Client: The target is cytidine deaminase from a Bacteroidota bacterium.

Target sequence: MRHELRIVYEELLPEELEEEDKRLLKAAKAAAAHAYAPYSGFPVGAAVRLTDGRIFTGNNQENAAFPSGLCAERTVLFYVGSQALMTEIDALAVFAPKSPTPVMPCGACRQVMHEYQSHAHRPWVLIFAGASKTVYRFIGVENLLPFAFLWRPS

Starting minibinder sequence: VKEIIIRFERKPRSSEESYRFLSRSRRELRRNGKADEFISNFLELLSMLEESGYSPEFVIIDRR

Backbone model:
């Protein structure tokens, strides 16, 4: 029996994004400027869009005890979840000004993204950006393979 | 639009075949501009499929 798995994404110039996604990325970029990242020196901003167009932002909040820190994605996602709005999320953008390539979420953040998207009405639009000329656009957290697939139940 | 399509069927590989396949796969992903973290995790996915008795292959499609 043959099986197939597809990973689909776009590498785009920022001007090729839809206008609503450009606004989302702009919000993530602005949020990165206020990150608390004294230990790594690596600020990250994140923005979430709801189906009604509202945008929420977050940024990484580091801690001298590293396990007490929180990434940008989780900062904004947990806030939106705390407002009982997780089902309304339809897009997430992440920006790291010091990343030479579009920044990709860590495994813990992907796990939270996977959990939250499972309650959404449709797959999220995902925008990842850095200091690079291009951005990545995914539709659905499942396209962040191999990271999502490497979650191994045993 | 970029796609990576992984096709696999139950057809175990020897350790030597797997080594050659994974080495080739790393070079192909690097040639296609994938970051080292992406490459590492993608190769781990392929290895998991091989450990389960599958013989994965993949193709990278770059449409504009």
């Amino acid at each position: 029996m043959r099986h197939e798995l597809r990973i689909v994404y776009e590498e785009l110039l920022p001007e090729e994004l839809e206008e609503e996604d450009k606004r989302l990325l702009k919000a993530a970029k602005a949020a990165a400027a206020h990150a608390y990242a004294p230990y790594s020196g690596f600020p990250v901003g994140a923005a979430v869009r709801l189906t009604d167009g509202r945008i929420f932002t977050g940024n990484n909040q580091e801690n001298a005890a590293f396990p007490s820190g929180l990434c940008a994605e989780r900062t904004v996602l947990f806030y939106v979840g705390s407002q009982a709005l997780m089902t309304e999320i339809d897009a997430l953008a992440v920006f790291a000004p010091k990343s030479p390539t579009p920044v990709m979420p860590c495994g813990a953040c992907r796990q939270v993204m996977h959990e939250y998207q499972s309650h959404a009405h449709r797959p999220w639009v995902l925008i990842f950006a850095g200091a690079s000329k291009t951005v990545y656009r995914f539709i659905g957290v499942e396209n962040l393979l191999p990271f999502a697939f490497l979650w191994r139940p045993s | 639009v970029k796609e990576i399509i992984i096709r696999f069927e139950r057809k175990p590989r020897s350790s030597e075949e797997s080594y050659r396949f994974l080495s080739r796969s790393r070079r192909e992903l690097r040639r296609n501009g994938k970051a080292d973290e992406f490459i590492s995790n993608f190769l781990e996915l392929l290895s998991m499929l091989e450990e389960s008795g599958y013989s994965p292959e993949f193709v990278i499609i770059d449409r504009r």

Consultant: Every structure and every shift in binding discussed here comes from computation, not measurement.

Client: The first step makes E9W and F38G in the binder. E9 forms a salt bridge with target R2, while F38 has no steady contact.

Consultant: Computed binding goes down sharply, and no reliable bound structure emerges. Losing the charge pair may hurt, as may a flexible glycine in the binder's second helix, but the effects cannot be separated.

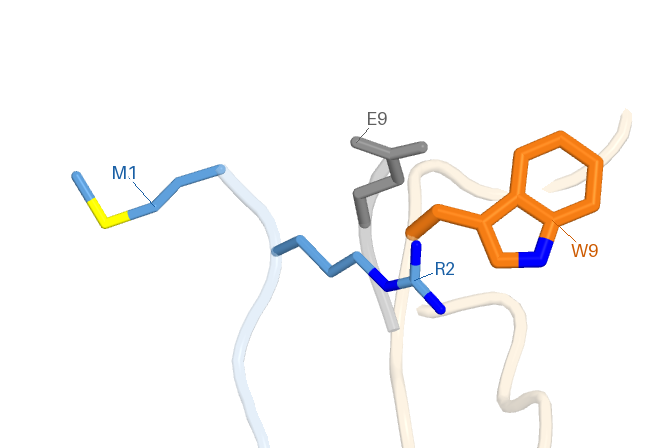
E9W beside target M1 and R2, with the old side chain gray, the new one orange and target residues blue. Throughout, dashed lines are the polar contacts of just the one model drawn; a bond that most other predictions lack is treated as absent in the text.

Client: What about I6V with L45A? I6, on the binder's first strand, pairs backbones with target L5 and packs against it. L45, on the second helix, rests on target P146.

Consultant: The calculation strongly disfavors the pair and leaves the binder's placement uncertain. Both mutations shrink hydrophobic side chains, so lost packing is a plausible cause.

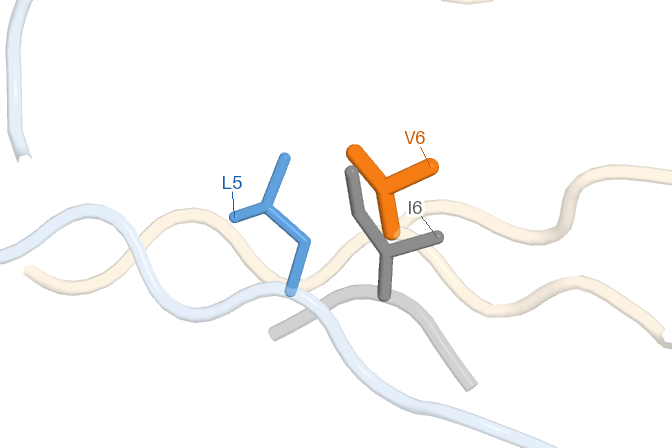
I6V next to target L5.

Client: Next, I6V comes with N41M, at a second-helix position without a steady target contact.

Consultant: This is predicted to improve binding and becomes the baseline, the design later steps build on. V6 keeps the backbone hydrogen bond and M41 packs against target M104 and R110, although binder K2 loses its salt bridge to target E11. Methionine's long, nonpolar reach may help, and L45A now looks the likelier problem in the previous step.

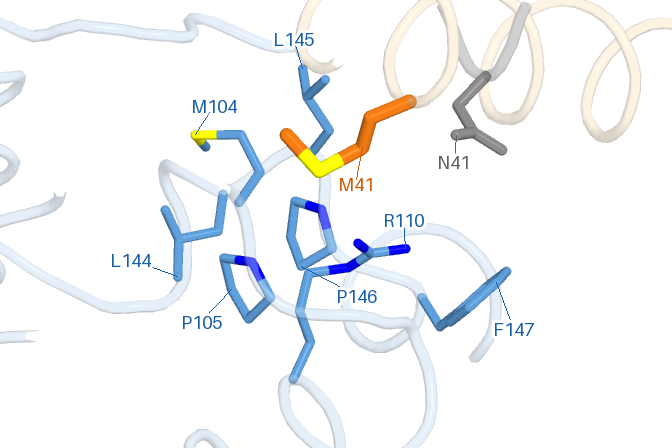
N41M among target residues including M104, R110 and L144.

Client: And E9P with L45R? E9 pairs with target R2, and L45 now lies against target L5.

Consultant: Predicted binding falls steeply, with no dependable pose. Proline suits strands poorly, and arginine brings charge into a largely hydrophobic patch; either could be responsible.

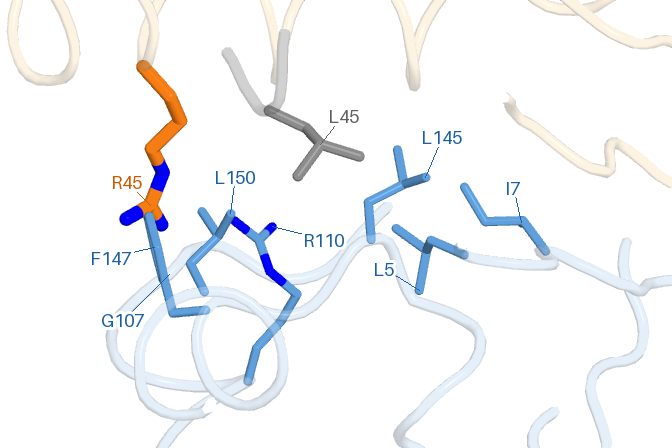
L45R laid onto the earlier pose, near target L5, R110 and F147.

Client: Y19R changes a residue on the binder's first helix that has no steady contact with the target.

Consultant: Computed binding goes up, so R19 joins the baseline. It makes no steady contact either. Elsewhere, binder F8 gains packing with target L5, and binder I5 loses it with target R6. The contacts do not clearly explain the gain.

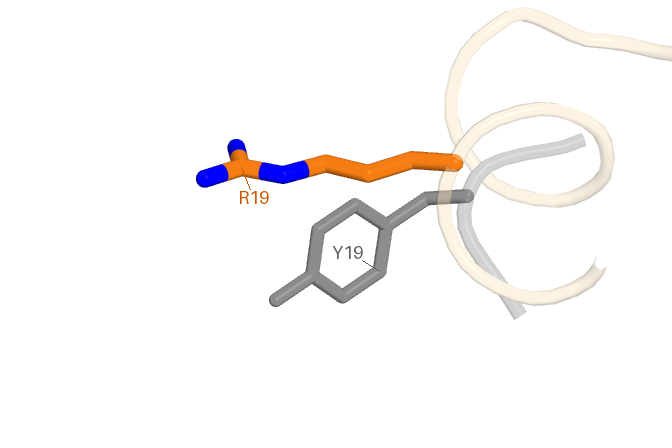
Y19R, with no target residue close enough to draw.

Client: How about R7Y and F38V? R7 forms a salt bridge with target E4. In this baseline, F38 nestles against target Y9, M104, Y136 and F138.

Consultant: Together they are predicted to impair binding greatly. Y7 touches E4 without the charge pairing, and V38 reaches only Y9 and Y136. The binder's loop also loses hydrogen bonds, from K34 to target Y9 and from A35 to target Y136. Both the strand and the helix probably lose grip.

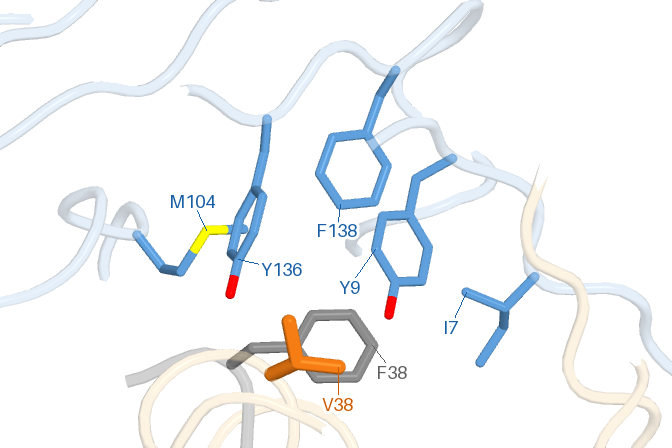
F38V facing target Y9, M104, Y136 and F138.

Client: Suppose that same F38 takes F38Y, alongside E37G. E37 leans on target V103 and M104 and hydrogen bonds to the M104 backbone.

Consultant: The result is heavily disfavored by the calculation, and its contacts cannot be trusted. Tyrosine's hydroxyl may be awkward to bury in this hydrophobic patch, though this step cannot distinguish that from the glycine's effect.

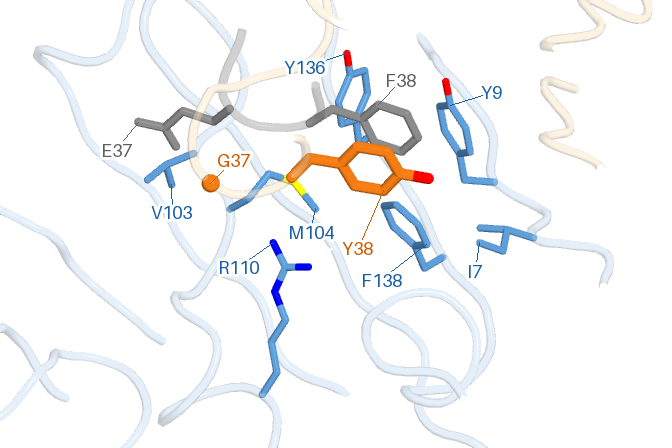
F38Y and E37G near target Y9, V103, M104 and Y136.

Client: Then come F8V and D36H. F8 pairs backbones with target H3 and covers H3, E4 and L5, while D36 only grazes target T101.

Consultant: There is a large drop in computed binding, and no convincing pose. Valine may be too short to replace the ring along the target's strand, but D36H could contribute.

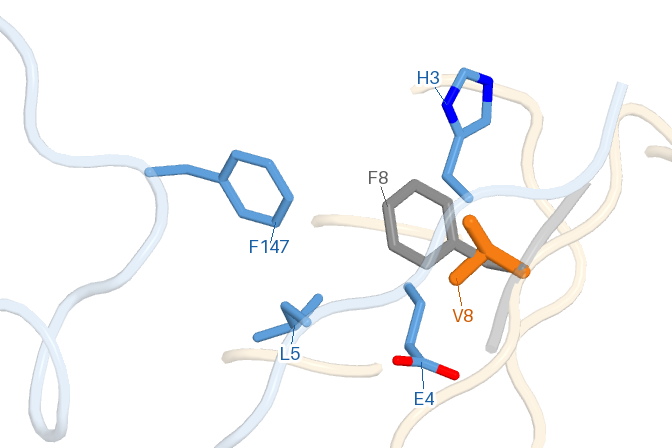
F8V laid onto the earlier pose, beside target H3, E4 and L5.

Client: What happens with K2Q and F38N? K2 meets target Y9 through backbone pairing and packing, and F38 occupies the patch around target Y136.

Consultant: They are predicted to impair binding severely, leaving the complex ill defined. Glutamine could in principle keep a backbone bond, so I suspect the polar asparagine among aromatic rings, though it is not isolated here.

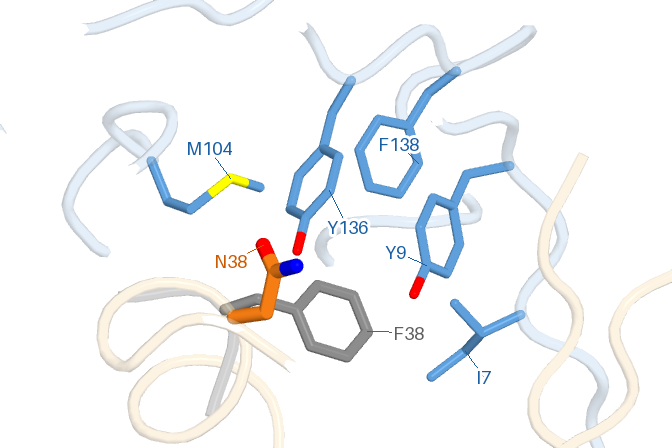
F38N laid onto the earlier pose, near target Y9, Y136 and F138.

Client: And K34A with Y54E? K34 hydrogen bonds to target Y9, and Y54, on the binder's second strand, just brushes target H3.

Consultant: Computed binding goes far down, with no reliable placement. Alanine cannot make lysine's side-chain hydrogen bond, and glutamate might disturb the binder's own fold.

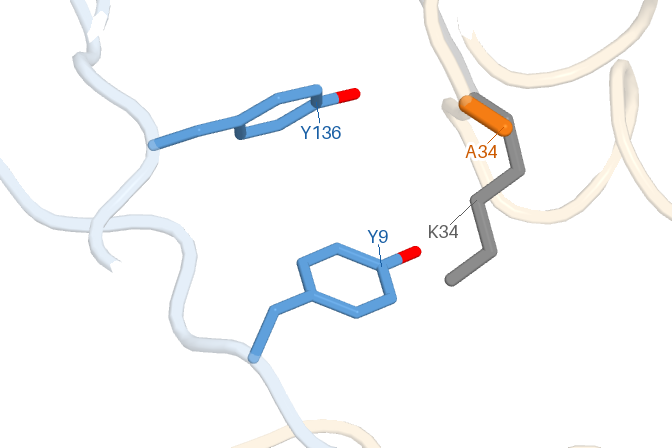
K34A beside target Y9 and Y136.

Client: What does F8Y do alone, where the binder's ring lies over target H3, E4 and L5?

Consultant: Predicted binding is essentially unchanged, so the baseline keeps F8. Y8 retains the backbone bond and packing at H3 but not the other contacts. The site appears to tolerate a hydroxyl.

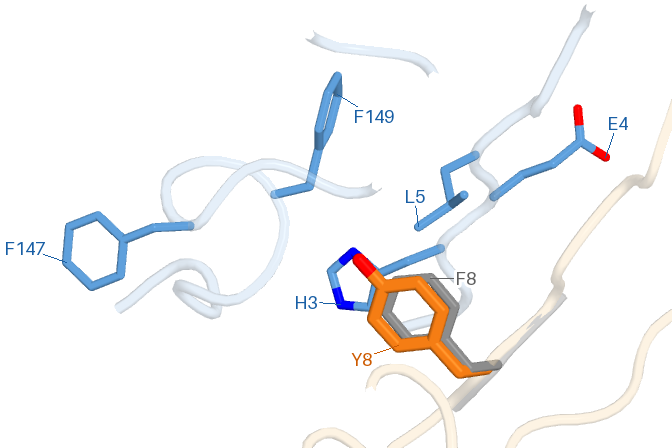
F8Y alongside target H3, E4 and L5.

Client: The next step combines E9K and F38A. E9 rests against target R2, and F38 against target Y9, M104, Y136 and F138.

Consultant: The calculation disfavors this by a wide margin and settles on no clear pose. Lysine may repel R2, and alanine would probably leave the hydrophobic patch unfilled.

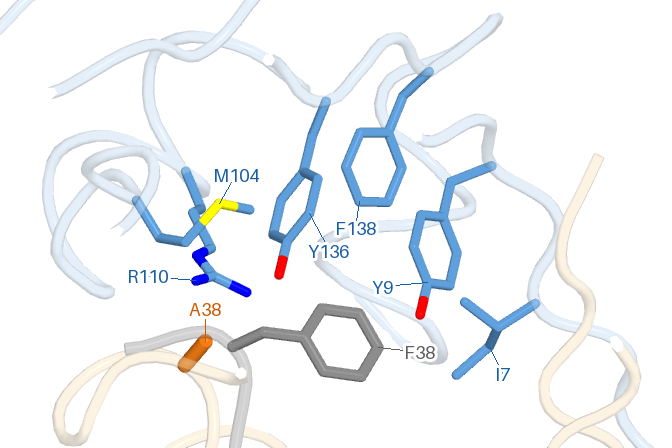
F38A opposite target Y9, M104, Y136 and F138.

Client: How about F38L in that patch, with V1G? V1 packs against target E10.

Consultant: The pair is favored by the calculation, and both enter the baseline. L38 contacts target Y9 and Y136, while G1 only skims target Y9 and E10. Binder I5 regains target R6, and binder L49 reaches target W151. Leucine suits a helix better than valine, which reaches the same tyrosines; that may matter, but neither mutation can take sole credit.

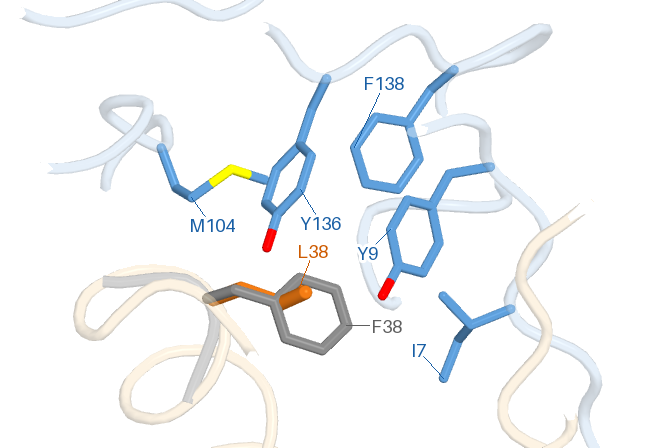
F38L amid target Y9, M104, Y136 and F138.

Client: Now F8Y is paired with E37G. F8 still covers target H3, E4 and L5, and E37 still holds target V103 and M104.

Consultant: Computed binding rises, and the baseline takes both. Y8 keeps the old contacts and adds target L150, whereas G37 hardly meets M104. Binder V6 and R7 gain packing with target L5 and E4 respectively, while binder L45 loses target L145 and binder L49 loses target W151. Since F8Y alone is neutral on an earlier baseline, its value may depend on context, perhaps a shifted helix letting the strand settle closer. The earlier loss with E37G now points more toward F38Y.

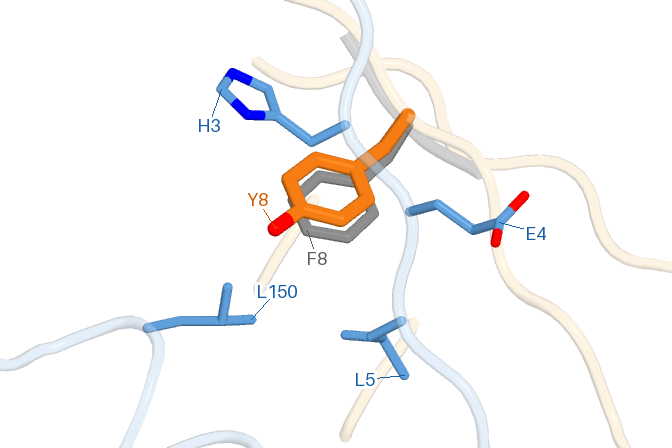
F8Y with target H3, E4, L5 and L150.

Client: What of A35D and F42Y? A35 sits against target T101 and Y136, with a backbone hydrogen bond to Y136. F42 lies on target I7.

Consultant: These are predicted to impair binding substantially. D35 still touches both partners and hydrogen bonds to Y136, and Y42 still meets I7. Binder V6 loses packing with target L5, while binder L38 gains target M104. Such modest changes explain little; burying a charge or a hydroxyl may be the cost.

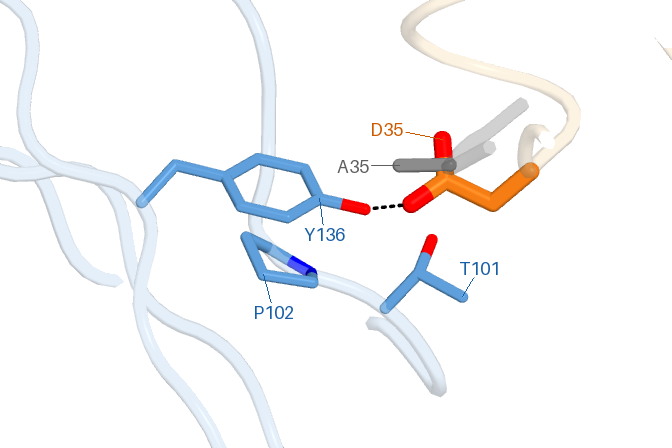
A35D near target T101, P102 and Y136.

Client: And A35L at that loop position, with R7Y? R7 packs against target R2 and E4 and forms a salt bridge with E4.

Consultant: Computed binding goes down, though less drastically. L35 keeps alanine's contacts and adds target P102, and Y7 keeps the packing but loses the salt bridge. That loss, or crowding at the loop, may outweigh the added contact.

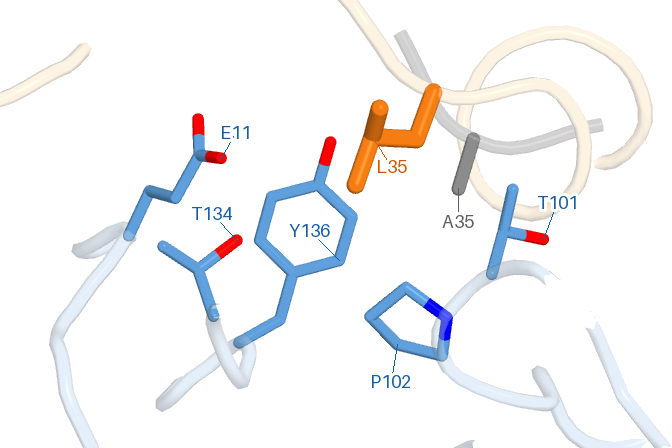
A35L beside target T101, P102 and Y136.

Client: L38S alone changes the binder leucine that rests on target Y9 and Y136.

Consultant: It is strongly disfavored by the calculation, with no trustworthy pose. Here the loss belongs to position 38. Serine is presumably too small and polar to cover those rings.

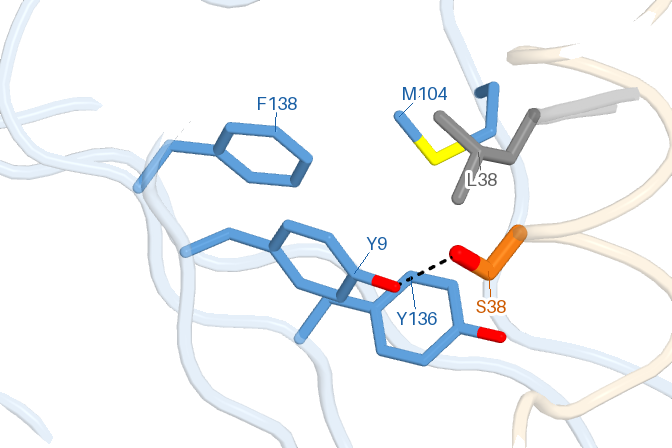
L38S facing target Y9, M104, Y136 and F138.

Client: What about M41R? Binder M41 lies against target M104, R110 and L144.

Consultant: Computed binding plunges, and the bound arrangement becomes uncertain. Arginine is long like methionine, but its charge probably repels R110 and suits the nonpolar neighbors poorly.

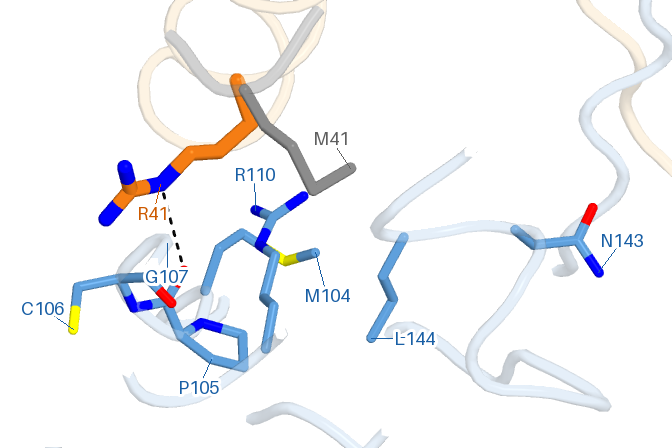
M41R near target M104, R110 and L144.

Client: Which design comes out best overall?

Consultant: The one carrying V1G, I6V, F8Y, Y19R, E37G, F38L and N41M. Its predicted binding is far better than the start's, and its interface is modelled with confidence.

Final sequence: GKEIIVRYERKPRSSEESRRFLSRSRRELRRNGKADGLISMFLELLSMLEESGYSPEFVIIDRR

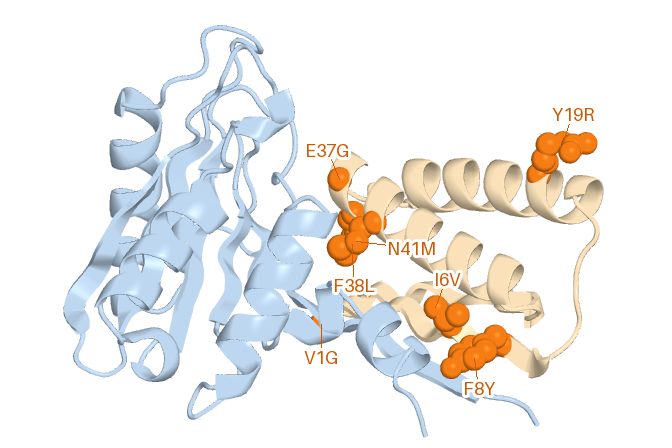
The final complex, with the target pale blue, the binder pale orange and side chains that differ from the start as orange spheres.

Client: So what does this target want from a binder?

Consultant: The predictions favor a strand whose positions 2, 4, 6 and 8 pair backbones with target Y9, I7, L5 and H3. Along it, they support valine or isoleucine at 6, arginine at 7 opposite target E4, and an aromatic ring at 8. In the loop, they favor keeping K34 for target Y9 and a small A35 against target Y136.

On the helix, the clearest preferences are leucine at 38, against target Y9 and Y136, and methionine at 41, against target M104, R110 and L144. Binder F42, L45, M48 and L49 extend this hydrophobic face over target I7, P146, F147 and L150, while binder E44 pairs with target R110.

The calculation argues directly against serine at 38 and arginine at 41. With less certainty, because the mutations come in pairs, it also disfavors other small or polar residues at 38, shrinking or charging L45, replacing binder E9, and giving up the salt bridge at 7.